Substitutions in a nanobody against a Paenibacillus lipoyl-binding domain

The target was a lipoyl-binding domain-containing protein from Paenibacillus, possibly just one domain of it: MFIKYEVISPFRGMVESVLSQESSYVYEGESLFVIRTAERLVHISAEYNGVVTGLHVQPGDEIMPGMILAHMGESMHTILMGSD

The starting binder was a nanobody: QVQLQESGGGLVQPGGSLRLSCAASGLTRSYYYTGWFRQAPGKEREFVAMIDRNGRTTDYADSVKGRFTISRDNGKNTVYLQMDSLKPEDTAVYYCAAGKAIYFDAEDVNDYDSWGQGTQVTVSS

Structure prediction before any mutation:
Amino acid sequence: MFIKYEVISPFRGMVESVLSQESSYVYEGESLFVIRTAERLVHISAEYNGVVTGLHVQPGDEIMPGMILAHMGESMHTILMGSD
Amino acid sequence: QVQLQESGGGLVQPGGSLRLSCAASGLTRSYYYTGWFRQAPGKEREFVAMIDRNGRTTDYADSVKGRFTISRDNGKNTVYLQMDSLKPEDTAVYYCAAGKAIYFDAEDVNDYDSWGQGTQVTVSS
Repeated sequence: MFIKYEVISPFRGMVESVLSQESSYVYEGESLFVIRTAERLVHISAEYNGVVTGLHVQPGDEIMPGMILAHMGESMHTILMGSD
Repeated sequence: QVQLQESGGGLVQPGGSLRLSCAASGLTRSYYYTGWFRQAPGKEREFVAMIDRNGRTTDYADSVKGRFTISRDNGKNTVYLQMDSLKPEDTAVYYCAAGKAIYFDAEDVNDYDSWGQGTQVTVSS
């Protein structure tokens, strides 16, 4: 069992990179996306250890603020043993 | 509150190598990325390299790409900067820094919350 959350972009821009894959395990603080805004590249990081349960964008996609980029599931095993 | 301490600076001839270390203590698990910046006399502090918490993502300034390598030892809370093929223009005080923003620009000093005191690197002619 795991806690679900959404990775949402607060930026308008273009997806520069997707740094994870669906069904892959990611760690808290790991960069998941790089977004090209008008002036700079911005990293979006994972807030919790867990599994990428859905990816909704790919490199080159135009994105707007509030757009869901990924769905995440935090592993219950990680929660029970504490986050790292 | 994370405390950062750089070490490994020194004097080296052009073409030489140095390895800098950034040892972290305190609340190290609250920080998501570590960067190296440098500041030469009369210049603004500039980005050198960044590594995320787990070492999977790195980024480098164009001026050092291919010559510098950032890495980390997860068991020692230490980030390293291996500097090879050093040039006089690499002479600067090198600072390590840590940040915790979920959304961050690796090159923006304002996205780093904690800074070391710096270590001098001099590449002498």

All structures and binding effects described here were computed, not measured. Residues are numbered sequentially along each chain, without an antibody numbering scheme.

The site centered on a target strand running from Arg40 to Ser45, with a nearby nonpolar patch at Pro10 and Phe11 and acidic loop residues at Glu28, Glu30 and Glu47. The binder's CDR3 lay along that strand, the backbones of Ile102 and Phe104 hydrogen bonding to those of target Ser45 and His43. Binder Tyr103 covered the nonpolar patch, while Asp105 and Asp108 met target Arg40. From CDR1, Tyr32 touched target Glu28 and Gly29, and CDR2 contacted target Tyr27, Glu30, Ser31 and His43.

Each mutant was made from, and compared with, the template, meaning the best design up to that point. The starting nanobody was the first template.

Mutant 1. The binder with Phe104 to Gln was predicted to bind far less avidly than the template. In CDR3, Phe104 had rested against target His43 and hydrogen bonded to its backbone. Glutamine has the same backbone groups, yet the mutant could not be placed reliably on the target, suggesting that the ring mattered.

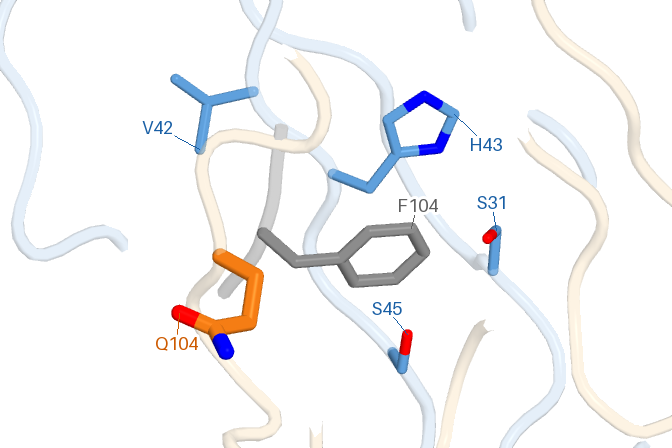
Phe104 to Gln beside target Ser31, Val42, His43 and Ser45, with the old side chain gray, the new one orange and target residues blue. Dashes in these pictures mark polar contacts in a single prediction; a bond that most other predictions lack is treated as absent in the text.

Mutant 2. Together, Arg29 to Glu, Tyr32 to Arg and Met50 to Leu reduced predicted affinity. Binder Arg29 had made no consistent contact, Tyr32 had hydrogen bonded to target Glu28 and leaned on Gly29, and Met50 had touched target His43. Arginine might seem a natural partner for Glu28, but no dependable complex emerged, and any of the substitutions could have been responsible.

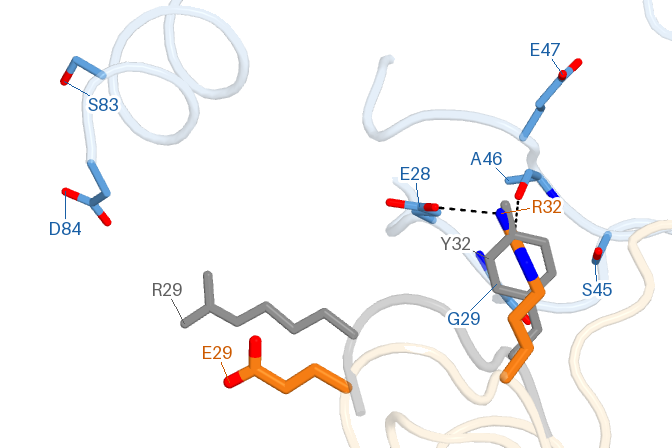
Tyr32 to Arg and Arg29 to Glu, with target residues including Glu28, Gly29 and Glu47.

Mutant 3. The model suggested that Ala101 to Val with Tyr103 to His greatly loosened binding. In CDR3, Ala101 had only grazed target Ser45, whereas Tyr103 had covered target Pro10, Phe11 and Ile44 and hydrogen bonded to the Ile8 backbone. The mutant's position was uncertain. A smaller, more polar ring may suit that nonpolar patch poorly, though valine could have contributed.

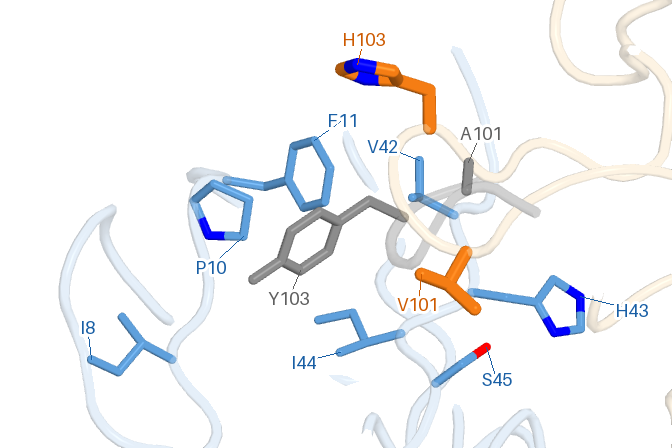
Tyr103 to His and Ala101 to Val, laid onto the template's pose near target Ile8, Pro10, Phe11 and Ile44.

Mutant 4. The Tyr103 to Leu mutant was expected to lose affinity. Leucine kept a nonpolar side chain available for target Pro10, Phe11 and Ile44, but gave up the flat ring and the hydroxyl. With no reliable binding arrangement found, hydrophobicity alone appeared insufficient here.

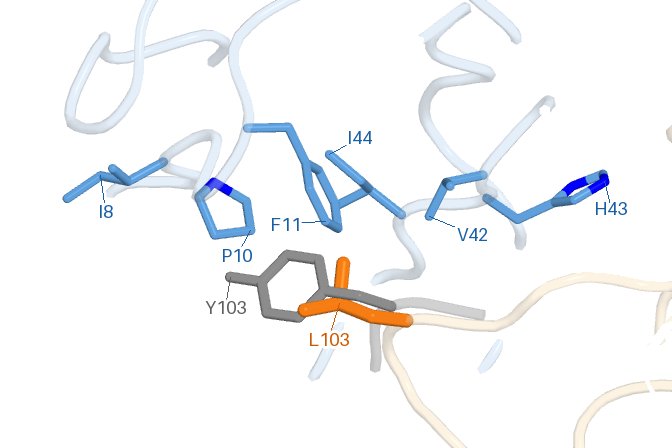
Tyr103 to Leu near target Ile8, Pro10, Phe11 and Ile44.

Mutant 5. Ile102 to His with Phe104 to His left modeled affinity much lower than before. These residues had paired CDR3 with the target backbone at Ser45 and His43, their side chains lying against target Glu47 and His43. The mutant had no well-defined place on the target. Making both side chains more polar may have undermined the pairing, but their effects could not be separated.

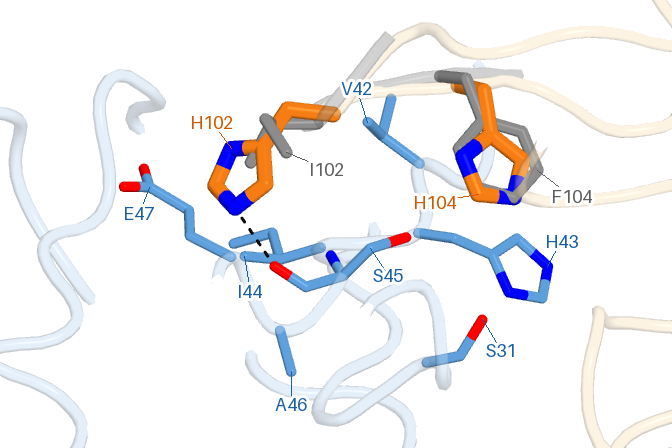
Ile102 to His and Phe104 to His along target His43 to Glu47.

Mutant 6. The binder bearing Tyr32 to Phe and Ile102 to Tyr was predicted to stick better, and it became the template. Phe32 stayed against target Glu28 and Gly29 but lost the hydrogen bond to Glu28. Tyr102 kept the backbone bond to target Ser45, spread over Glu28, Ala46 and Glu47, and made its own hydrogen bond to Glu28. Binder Tyr103 also gained a hydrogen bond to target Glu47. The new contacts pointed toward Tyr102, although this mutant did not isolate it.

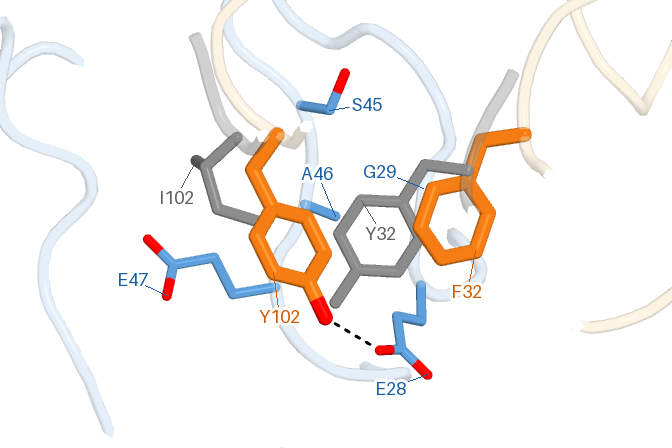
Ile102 to Tyr and Tyr32 to Phe, with target Glu28, Gly29, Ser45, Ala46 and Glu47.

Mutant 7. The binder with Thr57 to Leu and Tyr102 to Ile was expected to bind less avidly than the template. In CDR2, Leu57 settled against target Leu19 and His43, which threonine had only brushed. Ile102, however, lost contact with target Glu28 and Ala46, and binder Tyr103 lost its bond to target Glu47. Those losses offered a plausible explanation without clearing the leucine.

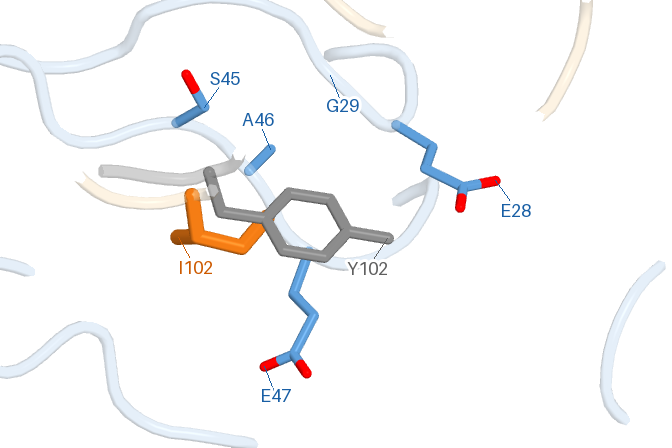
Tyr102 to Ile near target Glu28, Ser45, Ala46 and Glu47.

Mutant 8. Met50 to Leu with Arg56 to His caused a large drop in computed affinity. Both lay in CDR2, where Met50 now scarcely reached target His43 and Arg56 formed a salt bridge with target Glu30. Histidine, shorter and mostly uncharged, would be a poor replacement in that bridge. The complex was too uncertain to confirm this or to rule out an effect of Leu50.

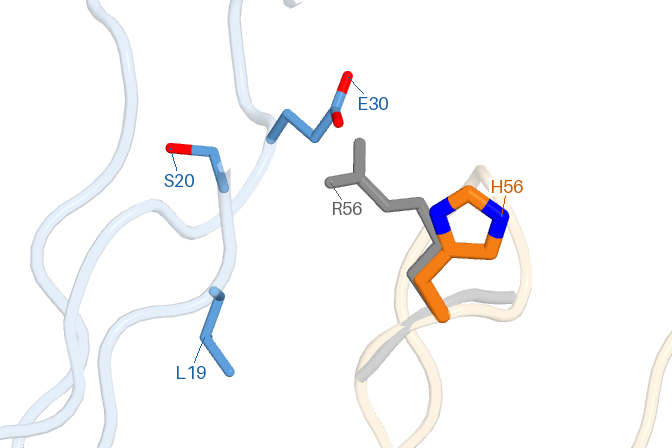
Arg56 to His, laid onto the template's pose near target Leu19, Ser20 and Glu30.

Mutant 9. The model suggested that Thr57 to Leu alone greatly loosened binding. Thr57 had made glancing contact with target Leu19, Ser31 and His43, and the mutant could not be positioned with any certainty. The contacts did not explain this, particularly since leucine had fitted there in mutant 7.

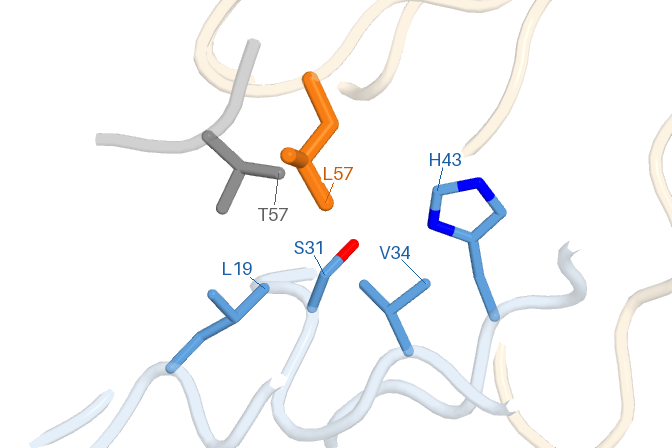
Thr57 to Leu near target Leu19, Ser31, Val34 and His43.

Mutant 10. The Tyr102 to Met mutant was predicted to lose much of its affinity. Methionine is long but flexible, with neither a ring to lay across target Glu28, Ala46 and Glu47 nor a hydroxyl to offer Glu28. No trustworthy complex resulted, and this single substitution showed that the template depended on Tyr102.

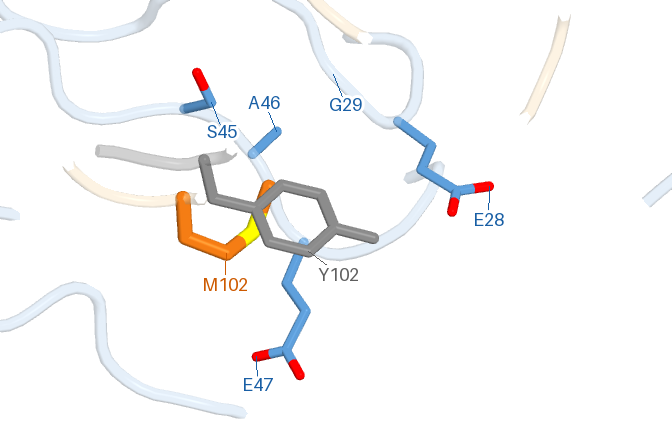
Tyr102 to Met beside target Glu28, Ser45, Ala46 and Glu47.

Mutant 11. Tyr102 to Thr left modeled affinity far lower than before. Threonine preserved the backbone bond to target Ser45 and contact with Glu47, but no longer reached Glu28 or Ala46. Binder Tyr103 lost its bond to target Glu47, while binder Asp52 gained one to the target's Ser31 backbone. A hydroxyl on so short a side chain apparently could not do tyrosine's job.

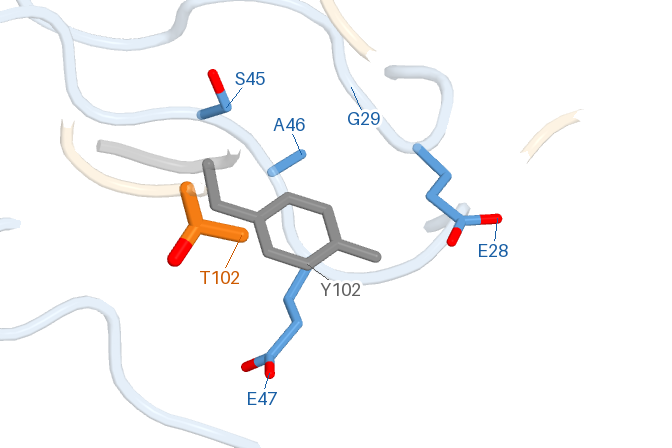
Tyr102 to Thr with target Glu28, Ser45, Ala46 and Glu47.

Mutant 12. The binder bearing Tyr103 to Gly and Ala106 to Arg was predicted to stick far worse than the template. Glycine removed the ring that had covered target Pro10, Phe11 and Ile44. Arginine put a long, positive side chain in CDR3 where alanine had just grazed target His43. Either could have disrupted the complex, whose arrangement was left unresolved.

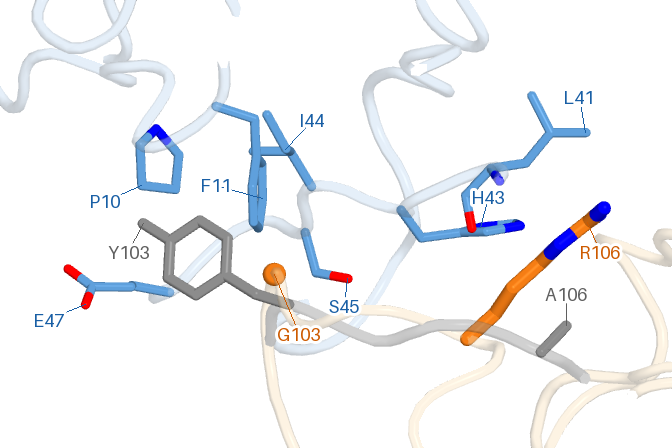
Tyr103 to Gly and Ala106 to Arg, with target Pro10, Phe11, Leu41, His43 and Ile44.

Mutant 13. The binder with Phe32 to Tyr, Phe104 to Trp and Ala106 to Glu was expected to bind more avidly, and all three substitutions entered the template. Tyr32 recovered its hydrogen bond to target Glu28. Trp104 kept the ring and backbone contacts with target His43 and added a hydrogen bond to Ser45, something its indole NH can provide. Glu106 lay against target Leu41 and hydrogen bonded to His43. Elsewhere, binder Tyr102 closed against target Ser45, while binder Arg53 and Asn54 lost hydrogen bonds to the target's Glu28 backbone and Glu30, respectively. The credit belonged to the combination.

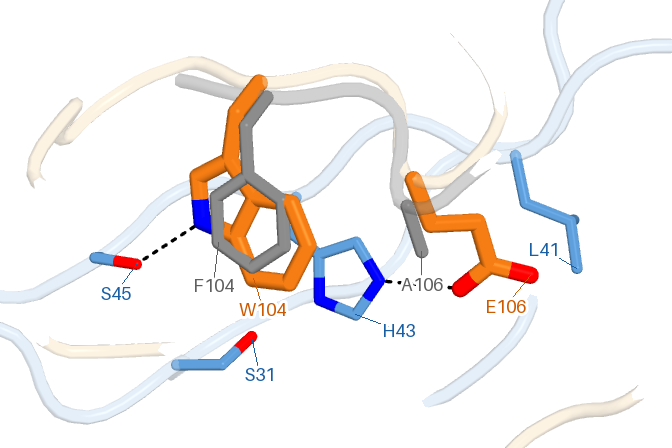
Phe104 to Trp and Ala106 to Glu beside target Ser31, Leu41, His43 and Ser45.

Mutant 14. Asp52 to Ser sharply reduced predicted affinity. In this template, neither side chain made lasting contact with the target, so the contacts gave no explanation. Aspartate may have helped hold CDR2 in shape, but that was conjecture.

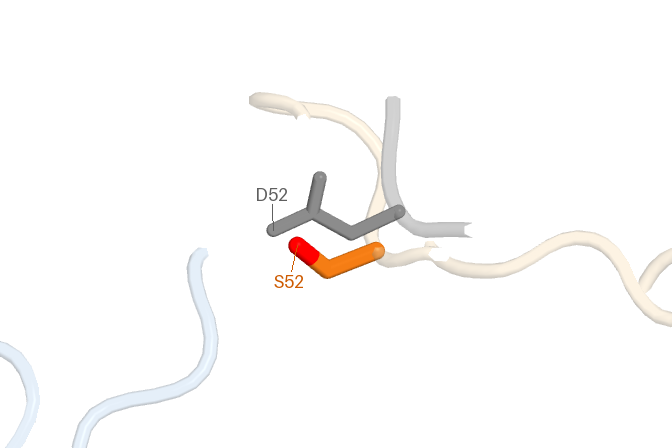
Asp52 to Ser, with no target residue close enough to be drawn.

Mutant 15. The model suggested that Ala101 to Asn left binding about the same, and the template kept alanine. Both residues merely brushed target Ser45, so the added amide seemed to find neither a partner nor an obstacle.

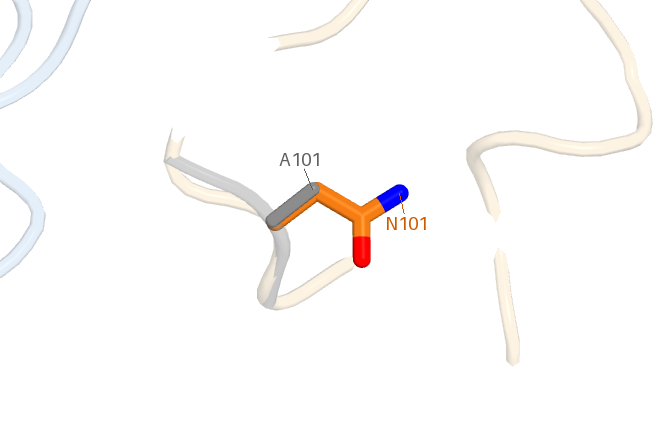
Ala101 to Asn, with no target residue near enough to be shown.

Mutant 16. The Tyr103 to Asp mutant was expected to lose a great deal of affinity. Tyrosine had covered target Pro10, Phe11 and Ile44 and hydrogen bonded to Glu47. The mutant had no convincing placement, consistent with a short, negative side chain leaving the nonpolar patch bare and repelling the glutamate.

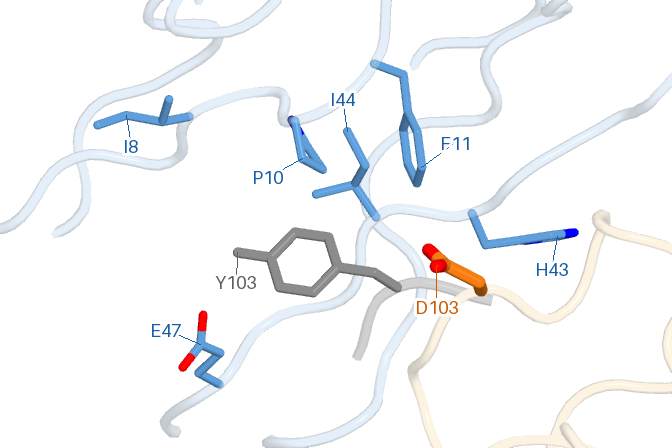
Tyr103 to Asp, laid onto the template's pose near target Pro10, Phe11, Ile44 and Glu47.

Mutant 17. Tyr102 to Trp left computed affinity much lower than before. Tryptophan lay against target Glu28, Ala46 and Glu47 and kept the backbone bond to Ser45. However, the hydrogen bond to Glu28 vanished, as did the one from binder Tyr103 to target Glu47. The position seemed to need a well-placed hydroxyl as well as a ring.

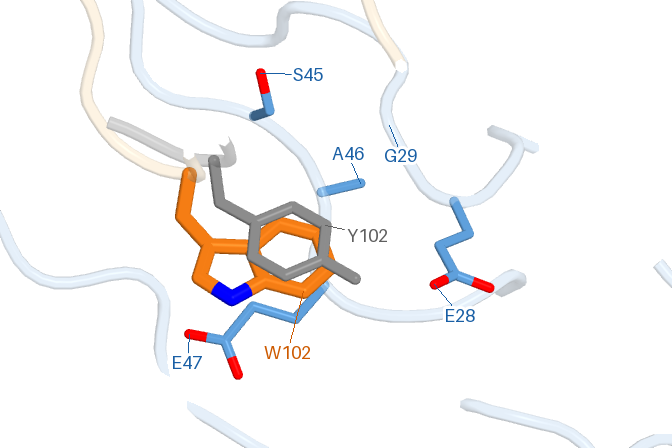
Tyr102 to Trp near target Glu28, Ser45, Ala46 and Glu47.

Mutant 18. The binder bearing Tyr102 to Pro and Trp104 to Tyr was predicted to stick far worse than the template. Backbone pairing survived, but Pro102 lost target Glu28, and binder Tyr103 again lost its bond to target Glu47. Tyr104 stayed against target His43 and hydrogen bonded to Ser31 instead of Ser45. New contacts from binder Tyr32, Met50 and Asp52 did not compensate. The result resembled other replacements of Tyr102, leaving the effect of Tyr104 unknown.

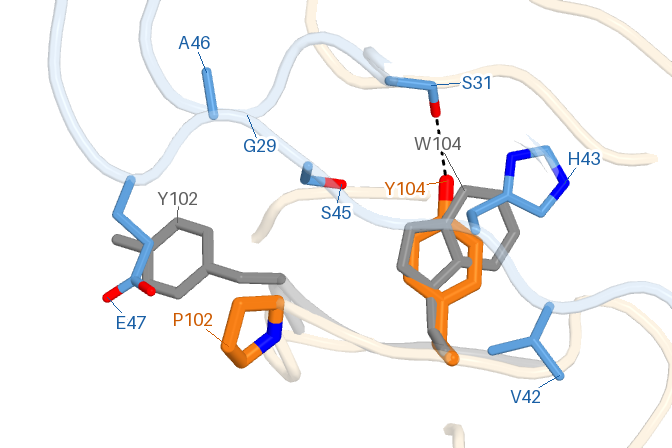
Tyr102 to Pro and Trp104 to Tyr, with target Ser31, His43, Ser45 and Glu47.

Mutant 19. The binder with Thr57 to Leu was predicted to bind more avidly, and it became the template. Threonine had only skimmed target Leu19 and His43, whereas leucine nestled against Leu19, a natural nonpolar match. The same substitution had been strongly unfavorable in mutant 9, so its value apparently depended on the residues introduced in mutant 13. The contacts did not reveal why.

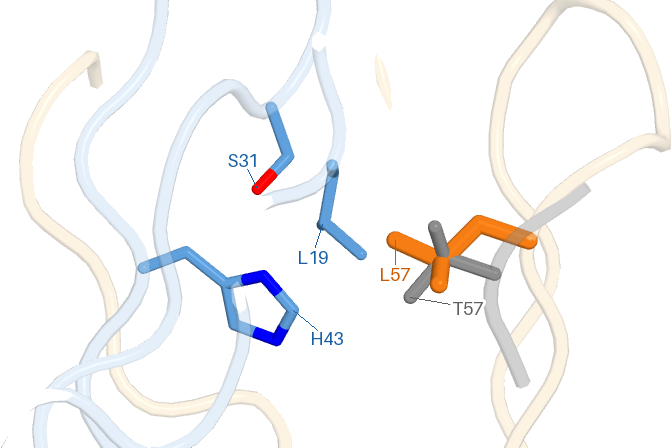
Thr57 to Leu beside target Leu19, Ser31 and His43.

Mutant 19 was the best design overall, with a confidently modeled interface and far better predicted binding than the start. It carried Thr57 to Leu, Ile102 to Tyr, Phe104 to Trp and Ala106 to Glu, with position 32 back to its original tyrosine.

Its sequence was: QVQLQESGGGLVQPGGSLRLSCAASGLTRSYYYTGWFRQAPGKEREFVAMIDRNGRLTDYADSVKGRFTISRDNGKNTVYLQMDSLKPEDTAVYYCAAGKAYYWDEEDVNDYDSWGQGTQVTVSS

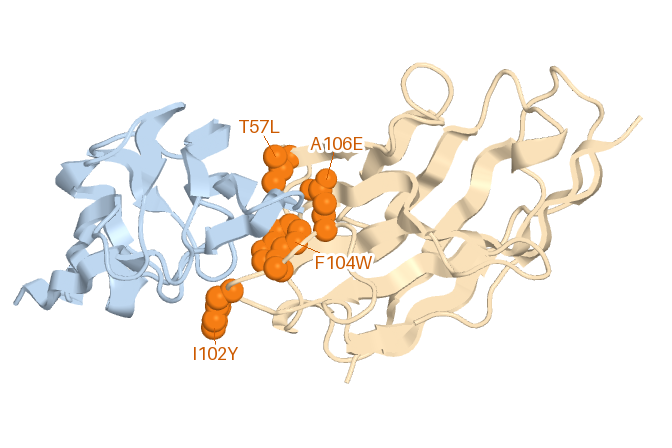
The final complex, with the target pale blue, the binder pale orange and side chains that differ from the start shown as orange spheres.

For this target, the predictions favored a CDR3 paired with the target backbone at His43 and Ser45, with aromatic side chains at binder positions 102 to 104. Position 102 called for tyrosine, long enough to hydrogen bond to target Glu28. Position 103 also called for tyrosine, covering target Pro10, Phe11 and Ile44 and bonding to Glu47. Position 104 suited a large ring against target His43, with tryptophan also engaging Ser45.

Around that core, the favored design had Tyr32 bonding to target Glu28, Glu106 bonding to target His43, and Asp105 and Asp108 forming salt bridges with target Arg40, though none of these was tested alone. Leucine at binder position 57 helped against target Leu19, but only once Tyr32, Trp104 and Glu106 were all present, and position 101 tolerated asparagine.

The predictions argued against replacing Tyr102, even with tryptophan, against aliphatic or acidic residues at 103, and against glutamine at 104. They also disfavored serine in place of binder Asp52, a reminder that a residue can matter without steadily touching the target.